Q: What is the starting design, and how does it sit on its target?

A: It is a 94-residue minibinder against a surface antigen domain-containing protein from Ruegeria. All structures and binding effects here are computed predictions; no binder was made or tested.

Target sequence: MRLVVAFLLAVGLFGASAEAKPLSRIIAELGLEPEDFQLMGAASRQLIVDGKPVVGRESGWENATTDSQGTVRVDAVQGDCAVLHHVIRPKGAQDPRVIGTRLCKGADGAWTLTP

Starting binder: QYYLPFFDFDNEKELLKFIKILLKEIKNELEYDPDFTPEDAKKEMKIPKKFAKKFLKKNPDSKKAKKVYKLLKKLGYDLDALKKAIEKIEKFLQ

Backbone model:
Amino acid sequence: MRLVVAFLLAVGLFGASAEAKPLSRIIAELGLEPEDFQLMGAASRQLIVDGKPVVGRESGWENATTDSQGTVRVDAVQGDCAVLHHVIRPKGAQDPRVIGTRLCKGADGAWTLTP
Amino acid sequence: QYYLPFFDFDNEKELLKFIKILLKEIKNELEYDPDFTPEDAKKEMKIPKKFAKKFLKKNPDSKKAKKVYKLLKKLGYDLDALKKAIEKIEKFLQ
């Protein structure tokens, strides 16, 4: 349990350990288009039920225009943030890409997907 | 695995903040990474251009996004021209 949680939370950190990859390079390597990111964000916000993220809840998105798809799951809730696990298949890719994000409630009560 | 910051790309302020971050990172790579080529920069500059274009389809009246998109379309491809183009966009977005 502790090792798995540390692995999931630190996966992005370990992937950047030698030199932190800039955001622009990460986006280029994912192969997603802007519309895909909008769908991903909407799917992530569906994980909020009655103002709260639900651990284990999963949502999917699909973009026929780009032939991209993904799922997003709440792995944990830490204070005002949900730790999200994404599995993404850009442009029909056979091998998925896995990334983590945080969905956090701001002081205004709105939920935004942040680093 | 990567940690991806995420923005509301339907919001003008958040779109422009995202673009500023991308441009700063690309400029830093051009200045400090000896393995980062002008061709690499050209590929990465397509990202803010695509996001601005998509935003303008939904928000054609956005003057700021329109200006940024125009500047992103008019890029040189050597090292100095790319740095100057990025700096011009950064100055506009201050």
């Amino acid at each position: 349990m502790r090792l798995v949680v540390a692995f999931l939370l630190a996966v992005g950190l370990f992937g950047a350990s030698a030199e932190a990859k800039p955001l622009s390079r990460i986006i280029a390597e994912l192969g997603l288009e802007p519309e895909d990111f909008q769908l991903m964000g909407a799917a992530s916000r569906q994980l909020i039920v009655d103002g709260k993220p639900v651990v284990g809840r999963e949502s999917g998105w699909e973009n026929a225009t780009t032939d991209s798809q993904g799922t997003v799951r709440v792995d944990a809730v830490q204070g005002d943030c949900a730790v999200l696990h994404h599995v993404i298949r850009p442009k029909g890719a056979q091998d998925p890409r896995v990334i983590g994000t945080r969905l956090c409630k701001g002081a205004d009560g709105a939920w935004t997907l942040t680093p | 695995q990567y940690y991806l910051p995420f923005f509301d790309f339907d919001n003008e302020k958040e779109l422009l903040k995202f673009i500023k971050i991308l441009l700063k990172e690309i400029k830093n790579e051009l200045e400090y990474d000896p393995d980062f080529t002008p061709e690499d920069a050209k590929k990465e500059m397509k990202i803010p251009k695509k996001f601005a274009k998509k935003f303008l389809k939904k928000n054609p009246d956005s003057k700021k996004a329109k200006k940024v998109y125009k500047l992103l379309k008019k890029l040189g491809y050597d090292l100095d021209a790319l740095k100057k183009a990025i700096e011009k966009i950064e100055k506009f977005l201050q």

The binder's first strand pairs with the target's backbone at Gly100, and the following loop reaches target Phe37, Met40 and Leu113. Its first helix lies against target Pro22 through Arg25, while its second covers target Ile27, Pro34 and Phe37. Each variant is compared with the parent, the best design so far, and substitutions always refer to the binder.

Q: What happens with p.Glu29Arg and p.Lys54Phe together?

A: The variant ranks far better and becomes the parent. In the second helix, Phe54 gives up lysine's salt bridge to target Glu35 but lies against target Pro34, Glu35 and Gln38. In the first helix, Arg29 rests on target Pro22 and Arg25, replacing a salt bridge to the latter with a nearby like charge. Broader packing may outweigh the lost charge pairs, though neither substitution is isolated.

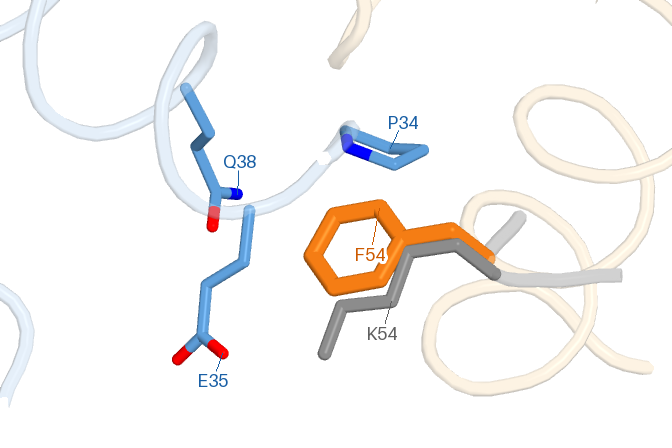
Close-up of p.Lys54Phe by target Pro34, Glu35 and Gln38, with the old side chain gray, the new one orange and target residues blue. Only one of the repeated predictions is pictured each time, with dashes for its possible hydrogen bonds; the text goes by what most predictions agree on, which may be fewer bonds.

Q: How about p.Phe7Asp with p.Ile47Leu?

A: This pair scores below the parent. In the loop, Phe7 leans on target Pro115, whereas Asp7 only grazes the target. In the second helix, Leu47 keeps isoleucine's contacts with target Ser24 and Ile27 but misses Ala28. Either loss of packing could be responsible.

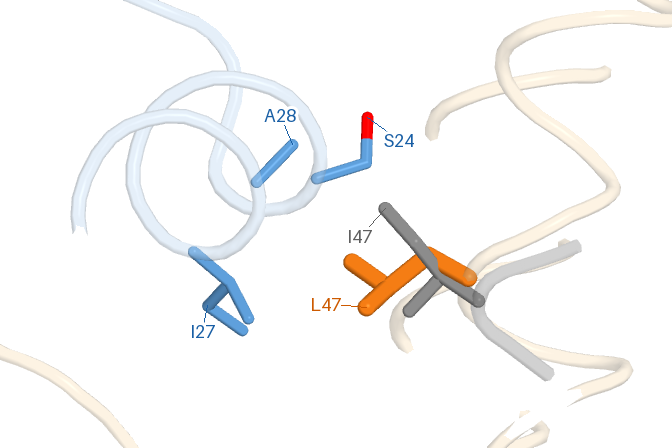
Position 47 with p.Ile47Leu, beside target Ser24, Ile27 and Ala28.

Q: What does p.Phe51Lys do?

A: It is predicted to be severely damaging. Phe51, in the second helix, covers target Pro34 and Phe37, and with lysine the model cannot place the binder reliably. A flexible, charged side chain is probably a poor substitute for a ring on this nonpolar patch.

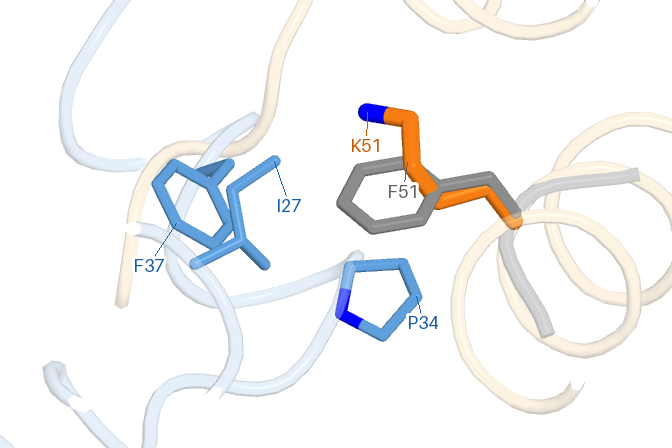
The p.Phe51Lys variant laid onto the parent's pose, near target Ile27, Pro34 and Phe37.

Q: And p.Glu44Ala?

A: That is expected to hurt. Glu44, also in the second helix, hydrogen-bonds to target Ser24. Alanine has no polar side chain and hardly reaches the serine. Binder Glu25 picks up a bond to that serine, but apparently does not compensate.

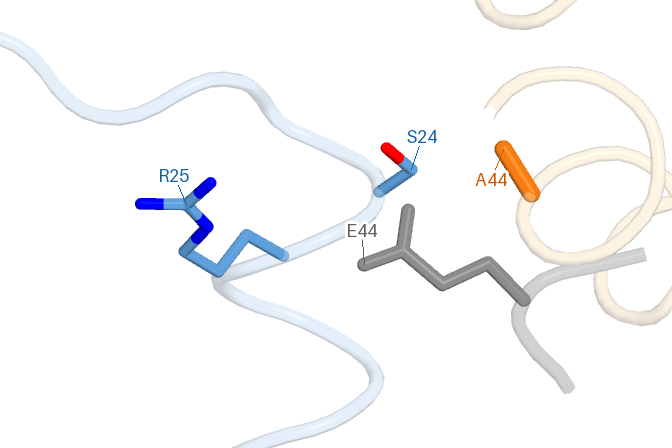
The p.Glu44Ala site with target Ser24 and Arg25.

Q: How does p.Phe51Tyr fare?

A: It ranks worse. Tyrosine keeps the contacts with target Pro34 and Phe37 and adds Ile27, while binder Asp10 loses a hydrogen bond to target Gln38. The added hydroxyl finds no bonding partner on the target. Together with the lysine result, this suggests that the site prefers a wholly nonpolar side chain.

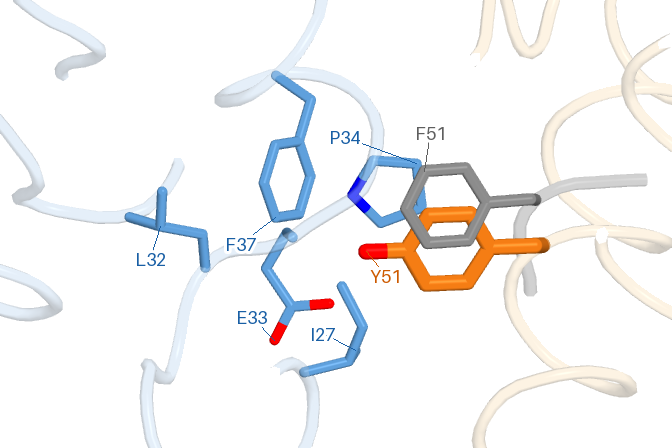
Close-up of p.Phe51Tyr among target Ile27, Pro34 and Phe37.

Q: What of p.Gln1Leu plus p.Phe54Trp?

A: They are predicted to be tolerated, leaving the ranking about level, so the parent stays. Either residue at the binder's N-terminus merely brushes the target. Trp54 still covers target Pro34 and Glu35 but loses Gln38, and the larger ring brings no evident benefit.

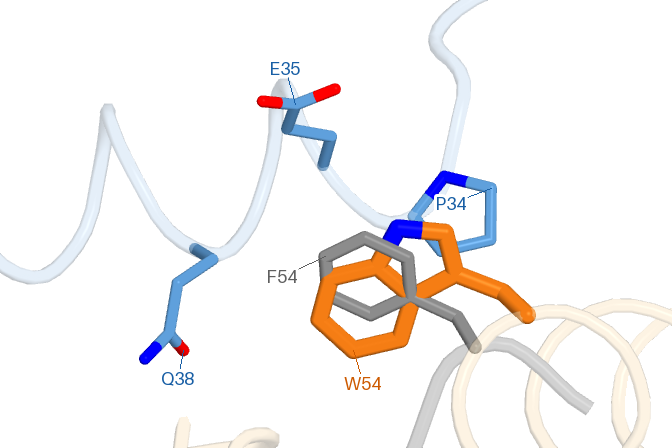
The p.Phe54Trp substitution against target Pro34, Glu35 and Gln38.

Q: What follows from p.Tyr2Met and p.Pro5Leu?

A: The variant is less likely to bind, by the model. In the binder's strand, Tyr2 hydrogen-bonds to target Lys21 and pairs with the backbone of Gly100, whereas Met2 makes no lasting contact. Leu5 retains proline's contact with target Leu23 but not Pro115. The binder shifts and its Leu4 also unpairs from target Gly100, so the tyrosine, the rigid proline or both may help seat the strand.

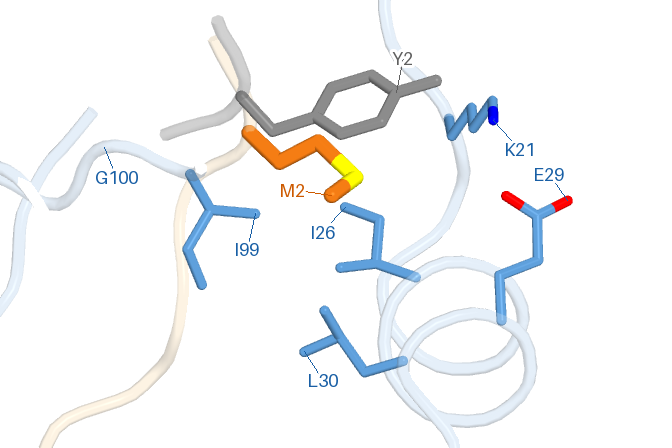
Position 2 with p.Tyr2Met, near target Lys21, Ile26 and Gly100.

Q: Where do p.Asp8Glu and p.Ile47Gln lead?

A: They score above the parent, and both are carried forward. In the loop, Asp8 scarcely reaches target Arg45, while the longer Glu8 forms a salt bridge with it. Gln47 keeps contact with target Ile27, leaves Ser24 and Ala28, and hydrogen-bonds to the backbone of Leu32. The binder also shifts, and its Tyr2 lets go of target Lys21 and Gly100, so the gain cannot be assigned to one contact.

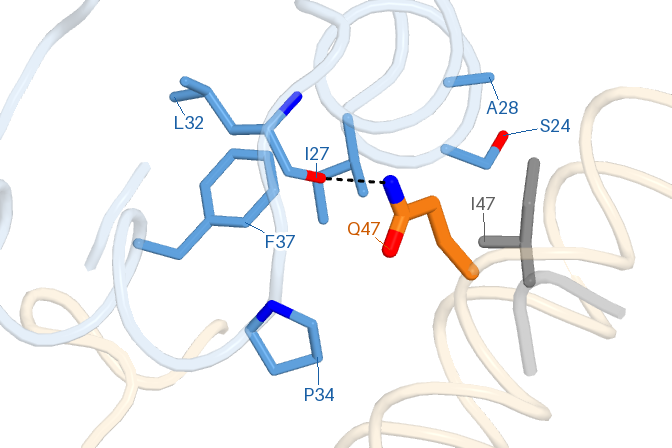
The p.Ile47Gln site with target Ser24, Ile27, Ala28 and Leu32.

Q: What is the effect of p.Ile21Gly?

A: It ranks about the same, and the parent is kept. Position 21 is in the binder's first helix, and neither residue has a stable contact with the target. Glycine generally weakens helices, but no clear cost appears here.

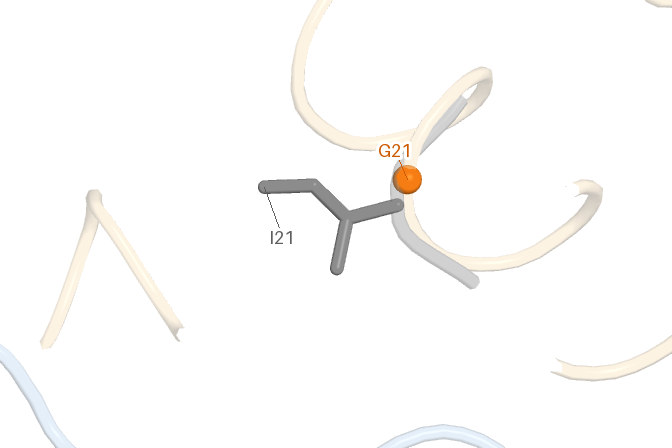
Close-up of p.Ile21Gly, with no target residue near enough to draw.

Q: How do p.Arg29Glu and p.Leu71Val compare with the parent?

A: They rank worse. Glu29 keeps arginine's contacts with target Pro22 and Ser24 and restores the salt bridge to Arg25. Position 71, in the third helix, is off the interface with either residue. The local contacts do not explain the decline, although the binder's loop loses its packing against target Ser44, Trp111 and Thr112.

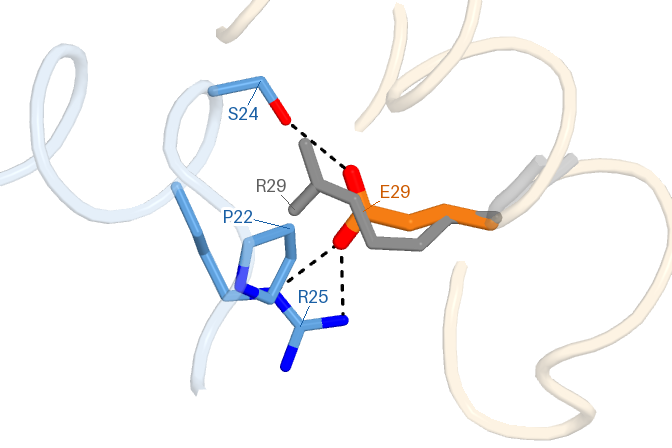
The p.Arg29Glu site by target Pro22, Ser24 and Arg25, with the parent laid onto the variant's pose.

Q: What about p.Phe6Asp with p.Lys50Val?

A: By the model, this variant is far less likely to bind, and it has no dependable pose. In the parent, loop residue Phe6 lies against target Gly41, Ser44, Arg45 and Leu103, while Lys50 in the second helix forms a salt bridge with target Glu33. Aspartate cannot supply a ring's nonpolar surface, nor valine a positive charge, so either change could matter.

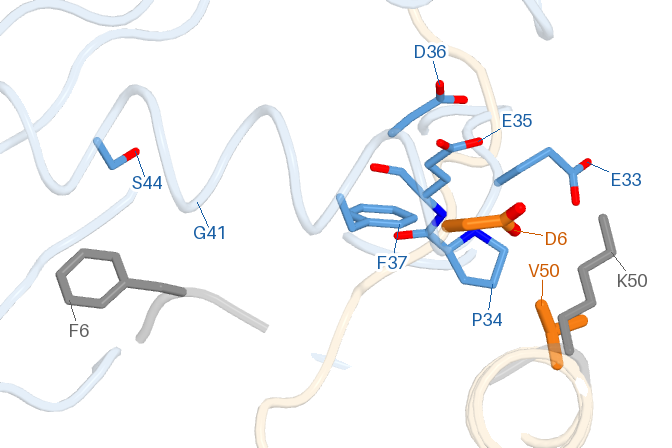
The p.Phe6Asp and p.Lys50Val variant laid onto the parent's pose, near target Glu33, Pro34, Gly41 and Ser44.

Q: What does p.Phe7Tyr bring?

A: It is predicted to be advantageous and gives the new parent. In the outgoing parent's pose, Phe7 nestles among target Ile27, Phe37, Gln38 and Met40. Tyr7 instead rests on target Pro115, and the binder shifts so that its Tyr2 regains target Lys21 and Gly100. The hydroxyl may disfavor the largely nonpolar site and so promote the arrangement with better strand pairing.

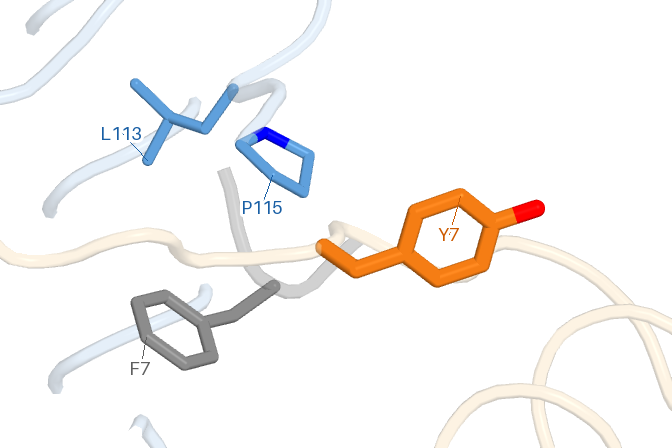
The p.Phe7Tyr site by target Leu113 and Pro115, with the earlier binder laid onto the new pose.

Q: And p.Leu4Asn?

A: It is expected to hurt badly. Leu4 pairs with target Gly100 and sets its side chain among Ile26, Phe37, Ile99 and Thr101. Asn4 abandons that site to hydrogen-bond with the backbone of target Leu113 and Thr114. The binder moves and its Tyr2 loses its strand pairing too, which suggests that leucine is a hydrophobic anchor for the whole strand.

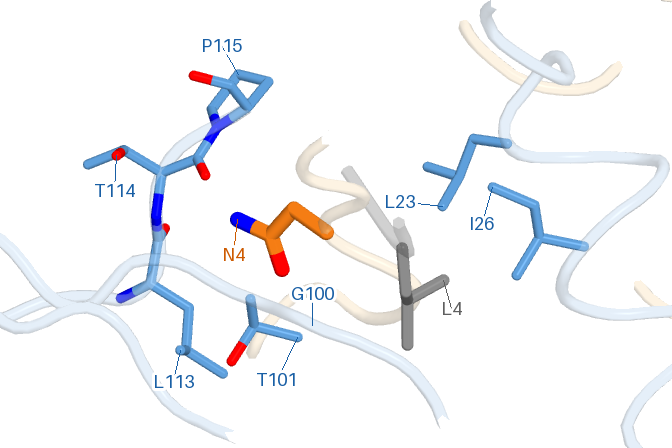
Close-up of p.Leu4Asn with target Ile26, Gly100, Leu113 and Thr114.

Q: How does p.Leu22Val come out?

A: It scores far below the parent. From the first helix, Leu22 presses on target Leu23 and Ser24, which the shorter valine only skims. Some contacts of the binder's strand disappear as well. Being nonpolar seems insufficient here without leucine's reach, and valine is also less suited to helices.

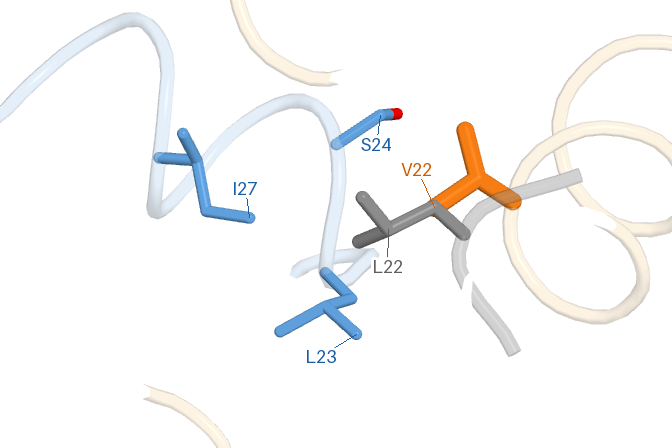
The p.Leu22Val substitution facing target Leu23, Ser24 and Ile27.

Q: What happens with p.Glu25His and p.Phe54Asn?

A: The combination is predicted to be highly damaging, and no trustworthy pose emerges. In the parent, Glu25 of the first helix hydrogen-bonds to target Ser24 and the backbone of Leu23 and Ser24, while Phe54 covers target Pro34, Glu35 and Gln38. Histidine probably cannot reproduce those bonds, and asparagine offers much less packing surface. Their separate effects are unknown.

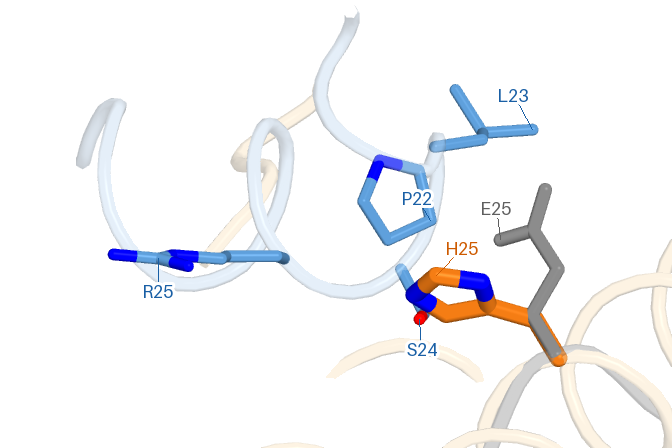
The p.Glu25His site near target Pro22, Leu23 and Ser24, with the variant laid onto the parent's pose.

Q: And p.Glu25Lys with p.Arg29Ala?

A: These are predicted to be tolerated, with no real change in rank, and are not carried forward. Lys25 still lies on target Pro22 and Leu23 but loses glutamate's hydrogen bonds. Ala29 touches target Pro22, shedding both the bond to Ser24 and the like charge near Arg25. Binder Phe9 gains packing on target Pro34, Phe37 and Gln38, which may offset the losses. Glu25 thus appears replaceable, pointing tentatively to Asn54 or histidine's shape in the previous variant.

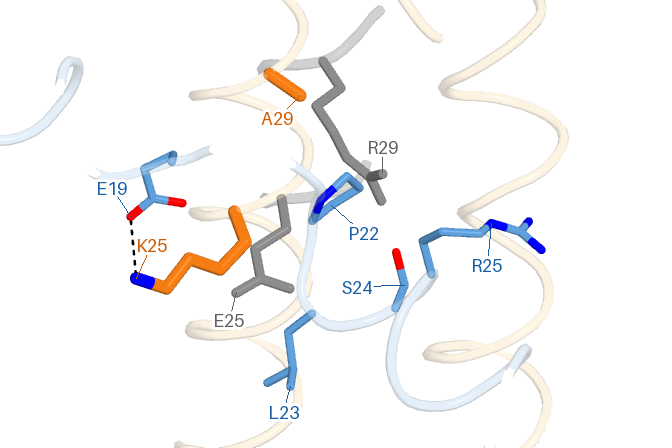
Close-up of p.Glu25Lys and p.Arg29Ala beside target Pro22, Leu23, Ser24 and Arg25.

Q: Which design is best overall?

A: The one combining p.Phe7Tyr, p.Asp8Glu, p.Glu29Arg, p.Ile47Gln and p.Lys54Phe. It ranks far better than the start, and its predicted interface is confident.

Final binder: QYYLPFYEFDNEKELLKFIKILLKEIKNRLEYDPDFTPEDAKKEMKQPKKFAKFFLKKNPDSKKAKKVYKLLKKLGYDLDALKKAIEKIEKFLQ

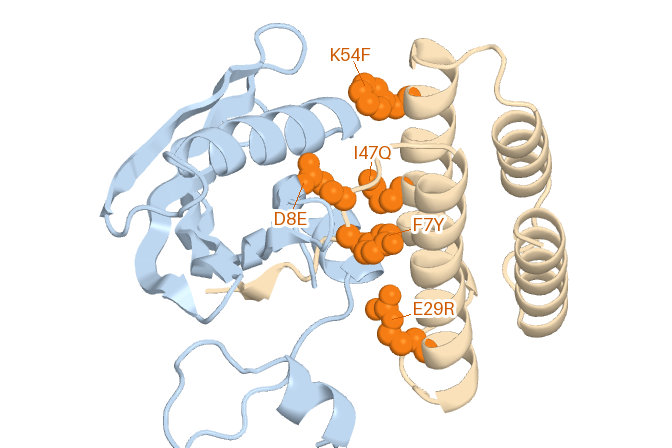
The final complex, with the target pale blue, the binder pale orange and side chains that differ from the start as orange spheres.

Q: What does this target want from a binder?

A: The predictions favor a strand paired with target Gly100, anchored by the binder's nonpolar Leu4 and flanked by Tyr2 and Pro5. On the helices, they favor Leu22 reaching target Leu23, Phe51 on target Pro34 and Phe37, and a hydrogen-bonding Glu44 at target Ser24. In the loop, tyrosine is preferred to phenylalanine at binder position 7.

Support from paired substitutions is less certain. It points to aromatic rings at binder positions 6 and 54, Glu8 reaching target Arg45, Gln47 beside target Ile27, and Lys50 pairing with target Glu33. Binder positions 1, 21, 25 and 29 allow some variation.

The predictions disfavor polar or charged groups at binder positions 4 and 51, and shortened side chains at 22 and 44. They also caution against choosing by salt bridges alone, since a variant that loses two ranks far better and one that restores one ranks worse.